# Side-chain choices for a minibinder against the molybdopterin synthase sulfur carrier subunit

This site asks a binder to cover exposed hydrophobic side chains on a β-sheet while accommodating the charged and polar groups around them. Burying the former is generally favorable, but the latter give up water at a cost unless they find new partners. The target is the bacterial molybdopterin synthase sulfur carrier subunit, and the binder is a helical minibinder of 94 residues. All structures and binding effects described here are computed predictions, not measurements.

Target sequence: MATVIFFASIREDLGTNQMSVDIESGTRVSALINALATMNGPEWGAILKAENIKIAVNQELITSDIELNAQDEVAFFPPVTGG

Starting binder sequence: SKKVMDFFKKMYNLAKKYGFKEFIEAYDELLEYEEEVKEFLDEVEEYVDFLAGFLDSLDLNKPDDFEDFKFLMKISHTLVKKLIKLAKEKLANQ

The two are predicted to dock like this:
């Protein structure tokens, strides 16, 4: 099973800091997000698809919609108002 | 990029303060490859901007924020190790 981790305001907005999700190897990150929205409701999709969300897979930030392995760790970070 | 190395130095100081030995060692190794990693630093500048902003949003006196900081330390360590790997691969292909 993949491990999905939620940080900072995402953790607060979704009400959980992590969950396990059953995916097949080859599942794209975008498909994982859609599955999470289907499982938990459209607010999850809105939050996880927000502009400037950052995603790390196995502790490495990604820049594209990569394919996952079934046991990958996927971390979601909120946009940082900064600068 | 100076911004990238400044962030790693900030994380190094925090790693010393809170006892993250693995990051301390990785940072010391990164400095050994400083010339070789220069071409890769611009490629990670956007990542580092995000990591720095995320770090600045944390209050390390709050337990939940400290847990987030520990994960940020892991990501930073992985990024440093990736840069070292790329530098070593560049040298091996020369």
């Amino acid at each position: 099973m993949a491990t999905v981790i939620f940080f900072a305001s995402i953790r607060e907005d979704l009400g959980t800091n992590q969950m396990s999700v059953d995916i097949e190897s080859g599942t794209r990150v975008s498909a994982l997000i859609n599955a999470l929205a289907t499982m938990n409701g459209p607010e999850w999709g809105a939050i996880l698809k927000a502009e400037n969300i950052k995603i790390a897979v196995n502790q490495e930030l990604i820049t594209s919609d990569i394919e996952l392995n079934a046991q990958d760790e996927v971390a979601f970070f909120p946009p940082v108002t900064g600068g | 990029s100076k911004k990238v190395m400044d962030f790693f130095k900030k994380m190094y100081n925090l790693a010393k303060k809170y006892g993250f030995k693995e990051f301390i060692e990785a940072y010391d190794e990164l400095l050994e490859y400083e010339e070789e990693v220069k071409e890769f630093l611009d490629e990670v500048e956007e990542y580092v901007d995000f990591l720095a902003g995320f770090l600045d949003s944390l209050d390390l006196n709050k337990p939940d924020d400290f847990e987030d900081f520990k994960f940020l330390m892991k990501i930073s360590h992985t990024l440093v190790k990736k840069l070292i790997k790329l530098a070593k691969e560049k040298l091996a292909n020369q």

The starting binder meets the target with two helices. On helix 2, Y47 and L51 lie against target L61, while F50 and F54 cover target F77 and its surroundings. On helix 3, F71 rests on the target's sheet, and K74, I75 and T78 surround target Q59. Binder D68 and K82 form salt bridges with target R11 and E60, respectively.

Each variant is compared with its parent, the best design up to that point. Mutations are always in the binder, and target residues are marked as such.

## E67A

The predicted classification of E67A is affinity-neutral. Position 67 lies on helix 3, and neither glutamate nor alanine keeps up any contact with the target. The carboxylate apparently has no interface role to lose. The starting design remains the parent.

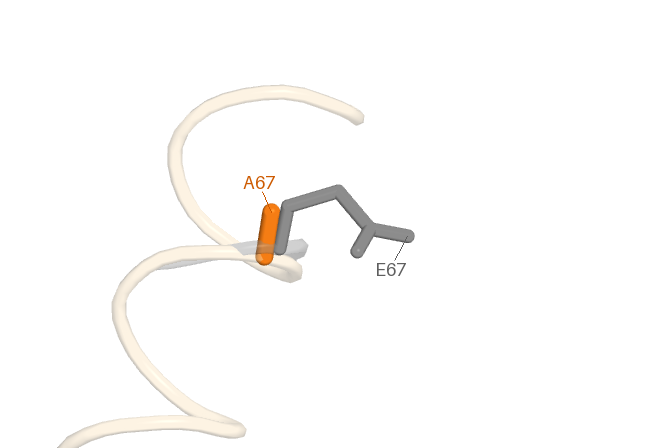
Binder E67A, with the old side chain gray and the new one orange; target residues, blue in close-ups, are too distant to be drawn here. These views use one predicted model apiece and draw its polar contacts as dashes; the text goes by what most predictions agree on, which may be fewer bonds.

## I75T

With I75T, the design is predicted to be a poorer binder than the parent. The isoleucine on helix 3 sits against target Q59 and F77, whereas threonine only grazes the glutamine and loses the ring. Elsewhere, binder F54 reaches target F7 and binder D68 gains a hydrogen bond to the backbone of target A8, but these do not compensate. A smaller side chain bearing a hydroxyl probably makes a poor cover for this aromatic surface. The mutation is dropped.

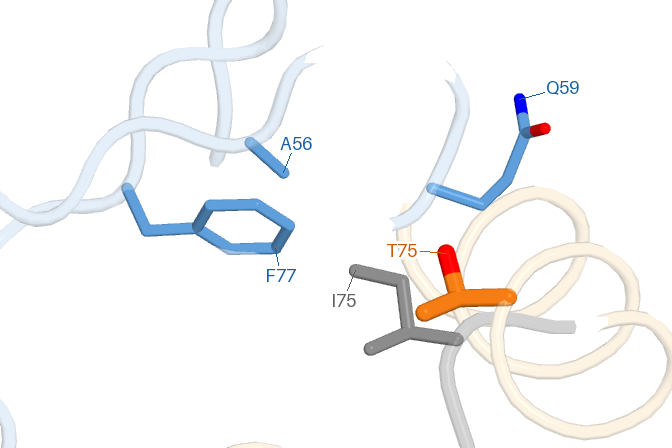
Binder I75T with target A56, Q59 and F77.

## I75L + T78S

Modelled binding strength for I75L + T78S seems level with the parent's. Leucine preserves the contacts with target Q59 and F77, suggesting that another aliphatic shape can serve at position 75. One turn along helix 3, serine lacks threonine's methyl group and retains only a slight contact with target Q59. The pair is tolerated but is not carried forward.

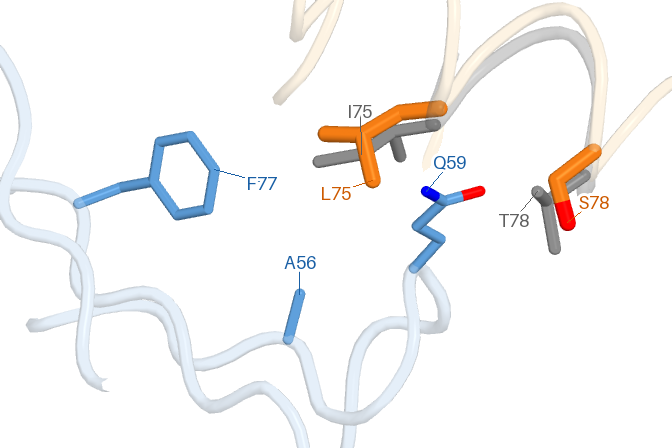
Binder I75L + T78S with target A56, Q59 and F77.

## K74Y + I75S

K74Y + I75S is classed as affinity-reducing in the prediction. In the parent, both helix 3 residues lie against target Q59, and I75 also meets target F77. The variant cannot be placed reliably on the target, so its contacts are unknown. Serine removes hydrophobic bulk and tyrosine replaces a flexible cation with a ring; either change could be responsible. Neither is kept.

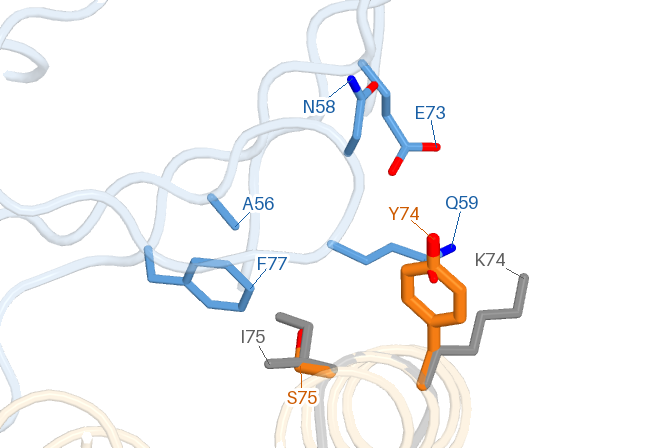
Binder K74Y + I75S laid onto the parent's pose, with target A56, N58, Q59, E73 and F77.

## D68E

D68E leaves the binder likely on par with the parent in predicted affinity. Both acids, early in helix 3, touch target F7 and form a salt bridge with target R11. Glutamate adds a hydrogen bond to the backbone of target A8, and binder F54 gains contact with target F7, without evident benefit. Either chain length appears able to supply the charge pair, and aspartate stays.

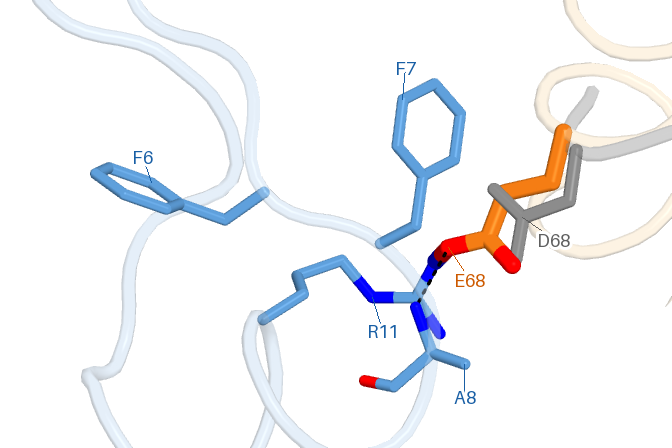
Binder D68E with target F6, F7, A8 and R11.

## K74Q

Computed binding strength for K74Q seems lower than for the parent. Lysine lies alongside target Q59, but the glutamine variant has no dependable binding geometry to compare with it. Position 74 therefore appears sensitive even when I75 is intact. Lysine's length or charge may matter, although it has no salt bridge to the target and the contacts do not settle the cause. K74 is retained.

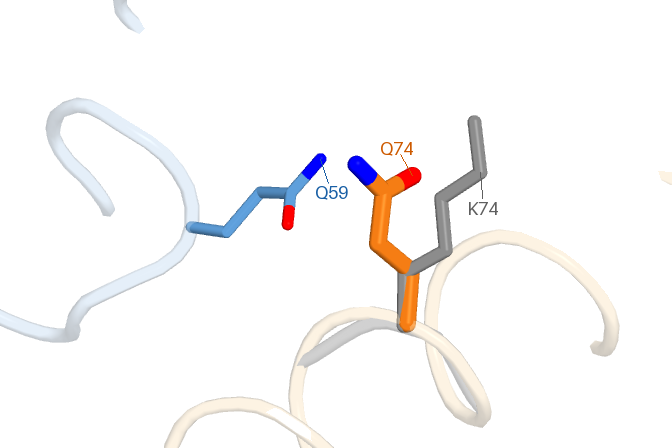
Binder K74Q laid onto the parent's pose, with target Q59.

## G53K + I75V

The prediction classes G53K + I75V as affinity-neutral. On helix 2, glycine hardly reaches target V80, while lysine extends along target V80 and G82 near the C-terminus. Valine at 75 keeps target Q59 but loses target F77, and binder D68 gains a hydrogen bond to the backbone of target A8. Gains and losses may cancel, or each may simply be small. The parent is unchanged.

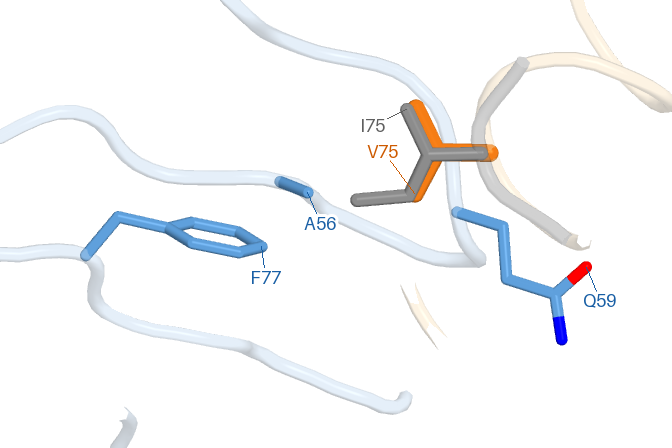
The I75V mutation of this binder variant, with target A56, Q59 and F77.

## K74Y + I75N

K74Y + I75N is expected to give a poorer binder than the parent. Its placement is too uncertain to show what becomes of the contacts with target Q59 and F77. Asparagine would put a polar amide where isoleucine covers an aromatic ring, plausibly a poor exchange. However, K74Y is again present, so the loss cannot be assigned to position 75. Both mutations are set aside.

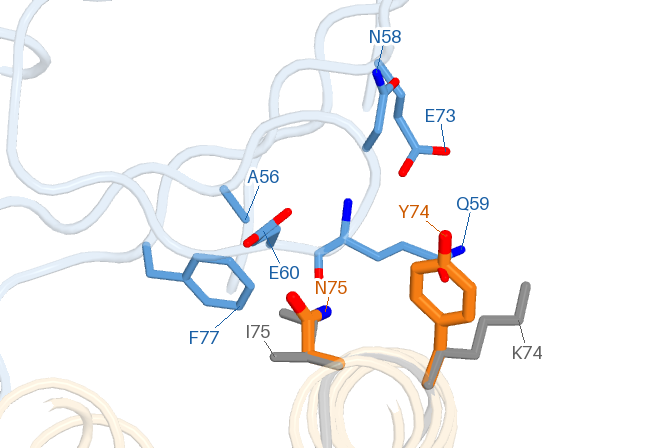
Binder K74Y + I75N laid onto the parent's pose, with target A56, N58, Q59, E60, E73 and F77.

## Y47D

Predicted binding strength for Y47D is far higher than for the parent. The tyrosine on helix 2 contacts target L61 and T63 and hydrogen bonds to the backbone of target L61. Aspartate keeps only the packing against that leucine, and the salt bridge from binder K82 to target E60 also disappears.

These losses do not explain the gain. One possibility is that accommodating the large ring beside this target loop costs more than its contacts return. Y47D is carried forward in the new parent.

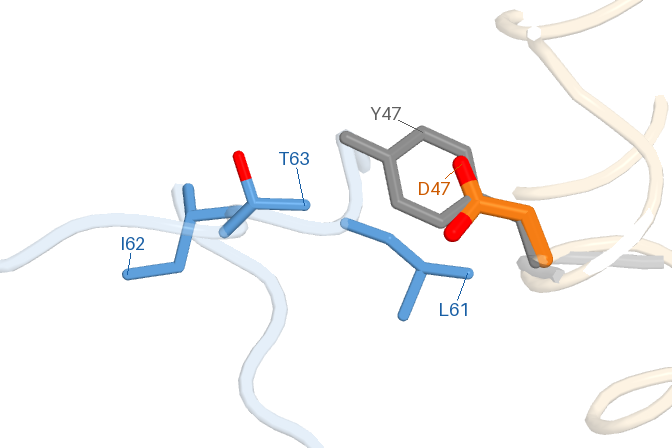
Binder Y47D with target L61, I62 and T63.

## F23H + F71Y

The computed classification of F23H + F71Y is affinity-enhancing. Position 23 has no lasting target contact with either side chain. At position 71 on helix 3, tyrosine preserves the ring's broad footprint over target I5, F7, Q59, E73, A75 and F77, and adds a hydrogen bond to target E73.

Tyrosine suits a hydrophobic patch with an acid at its edge, because the ring can cover the patch while the hydroxyl donates to the carboxylate. That is a plausible source of the gain, but a contribution from F23H cannot be excluded. Both mutations join Y47D in the parent.

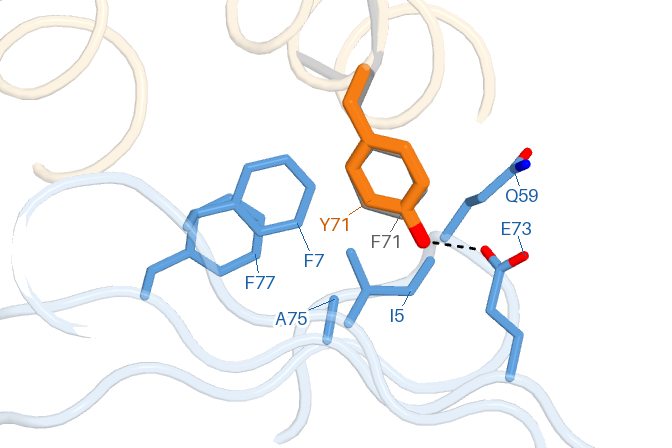
The F71Y mutation of this binder variant, with target I5, F7, Q59, E73, A75 and F77.

## L51Q

L51Q is predicted to make a better binder than the parent. Leucine on helix 2 rests against target L61, whereas glutamine only brushes it and forms no new hydrogen bond to the target. The contacts alone do not account for the improvement. If the position is partly exposed to water, an amide may be easier to accommodate there. L51Q is added to the parent.

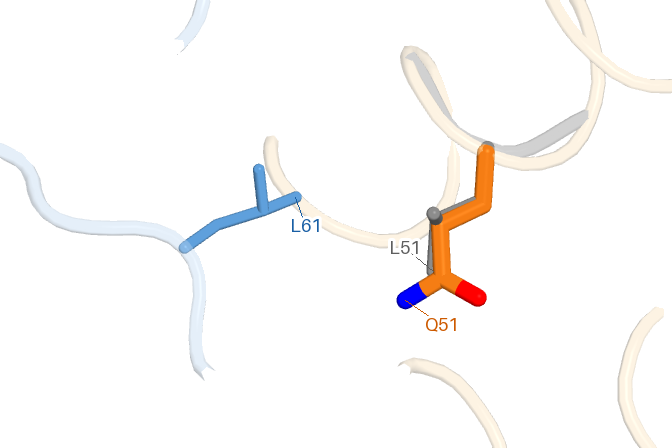
Binder L51Q with target L61.

## H23Y + I75V

Modelled binding for H23Y + I75V seems as strong as the parent's. Position 23 still makes no sustained contact with the target. In this parent, I75 touches target Q59, L61 and F77, and valine keeps only the first. Valine resembles threonine in shape, so its tolerance here hints that polarity contributes to the I75T penalty, although the backgrounds differ. Neither mutation is adopted.

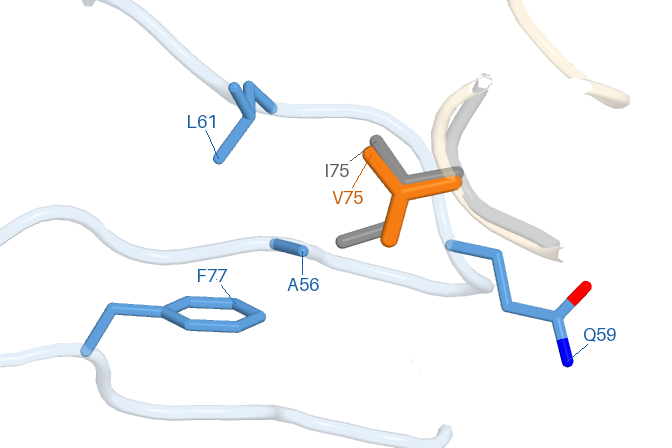
The I75V mutation of this binder variant, with target A56, Q59, L61 and F77.

## D64N

D64N is classed as affinity-neutral in the prediction. Near the start of helix 3, aspartate and asparagine both make only glancing contact with target R11. Removing the charge probably matters little because binder D68 supplies that arginine's salt bridge. The parent keeps D64.

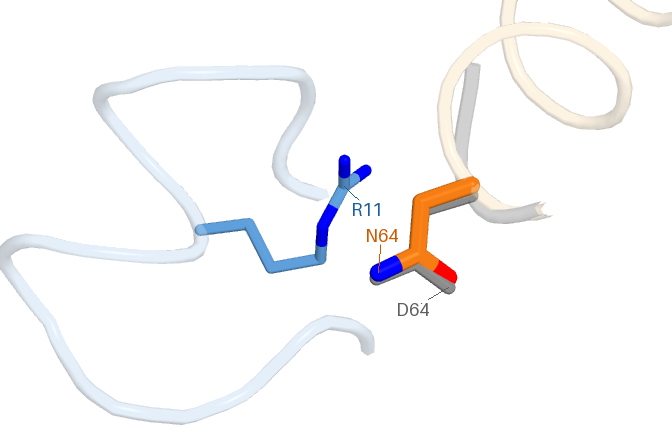
Binder D64N with target R11.

## G53R + T78K

With G53R + T78K, the design is expected to bind about as well as the parent. Arginine turns glycine's marginal contact with target V80 into firmer packing and a hydrogen bond to its backbone. Lysine keeps threonine's contact with target Q59, reaches target E60 and hydrogen bonds to the backbone of target N58.

Meanwhile, binder I75 loses target L61, and binder K82 loses its salt bridge to target E60, which is present again in this parent. These losses, or the cost of ordering long side chains, may offset the new bonds. The pair is not kept.

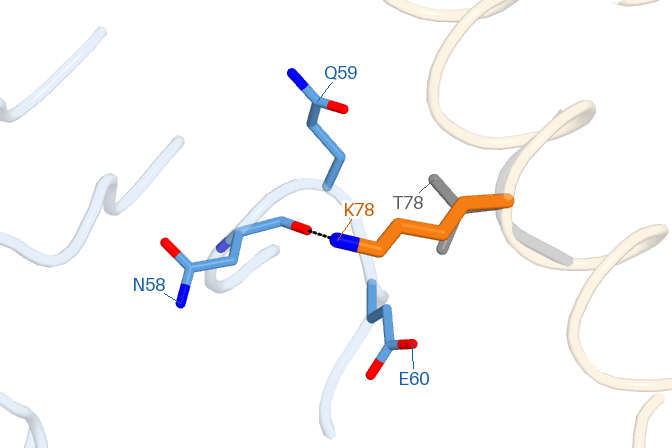
The T78K mutation of this binder variant, with target N58, Q59 and E60.

## D47I

Computed binding strength for D47I seems level with the parent's. Isoleucine contacts target L61 as aspartate does, and binder Q51 now settles against that leucine too. Since an acid and a hydrocarbon serve about equally, the large gain from Y47D probably reflects removal of tyrosine more than addition of charge. D47 stays.

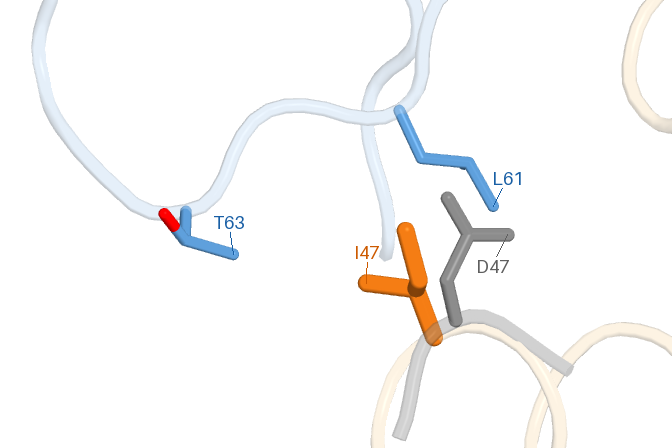
Binder D47I with target L61 and T63.

## F54I

The predicted classification of F54I is strongly affinity-reducing. Phenylalanine on helix 2 spans target A8, F77 and V80. Isoleucine retains the latter two but no longer reaches the alanine. The size of the penalty suggests that the flat ring fills this space in a way that a shorter, branched side chain cannot. F54 is retained.

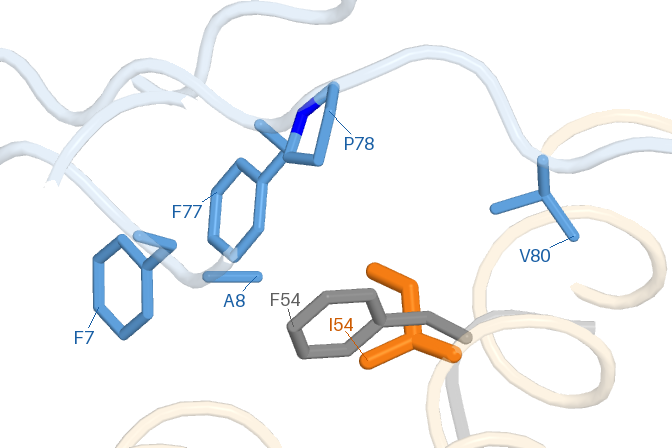
Binder F54I with target F7, A8, F77, P78 and V80.

## D47Y + D68R

D47Y + D68R is predicted to make a far poorer binder than the parent. In the parent, D47 touches target L61, while D68 contacts target F7, hydrogen bonds to the backbone of target A8 and pairs with target R11. No trustworthy arrangement emerges for the variant.

Arginine at 68 would confront the target's arginine with a like charge, and tyrosine at 47 reverses a strongly favorable mutation. Both are plausible liabilities, and their shares cannot be separated. The parent stands.

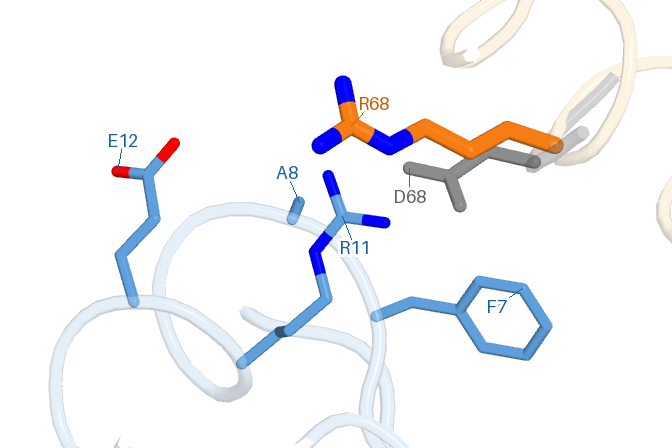
The D68R mutation of this binder variant, with target F7, A8, R11 and E12.

## P63E + I75V

Modelled binding strength for P63E + I75V seems about equal to the parent's. Position 63, at the start of helix 3, has no persistent target contact as proline or glutamate. Valine at 75 holds target Q59 and L61 while giving up target F77, again suggesting that a smaller nonpolar residue is acceptable. Neither mutation is carried forward.

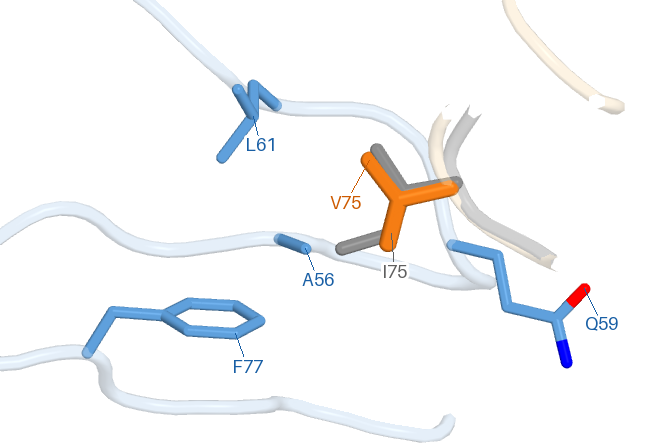
The I75V mutation of this binder variant, with target A56, Q59, L61 and F77.

## The resulting design

The best design overall carries F23H + Y47D + L51Q + F71Y. It is predicted to bind far better than the starting design, and its interface is modelled with confidence.

Final binder sequence: SKKVMDFFKKMYNLAKKYGFKEHIEAYDELLEYEEEVKEFLDEVEEDVDFQAGFLDSLDLNKPDDFEDFKYLMKISHTLVKKLIKLAKEKLANQ

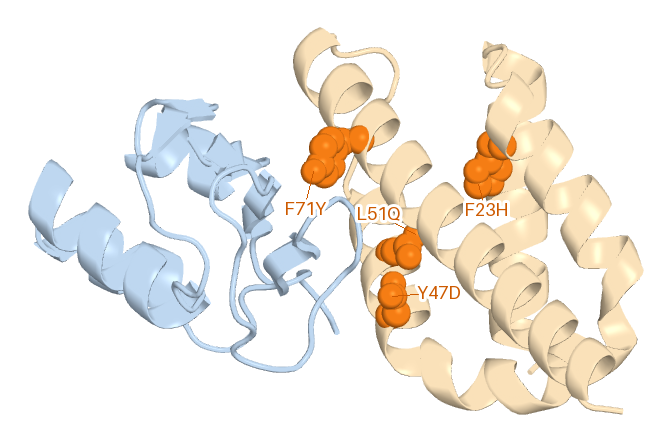
The whole final complex, with the target pale blue, the binder pale orange and side chains that differ from the start as orange spheres.

## What this target wants from a binder

The predictions favor an aromatic center, with binder F50, F54 and Y71 gathered around target F77. The evidence is strongest for F54, where isoleucine is very costly; F50 is supported by its contacts alone. Tyrosine at 71 covers the sheet and hydrogen bonds to target E73, though its predicted benefit is seen only together with F23H.

Around that center, the predictions favor an acid at binder position 68 facing target R11, lysine at 74 beside target Q59, and an aliphatic residue at 75. Isoleucine serves there, as do leucine and valine in the combinations tried. Near target L61, they prefer aspartate or isoleucine to tyrosine at binder position 47, and glutamine to leucine at 51. The added hydrogen bonds from positions 53 and 78 bring no net predicted gain, nor do the variants that alter 63, 64 or 67.

The choices to avoid, on these predictions, are tyrosine at 47, loss of the ring at 54, replacement of lysine at 74 and a small polar residue at 75. A positive charge at 68 is also suspect, although it is tested only alongside the unfavorable tyrosine at 47.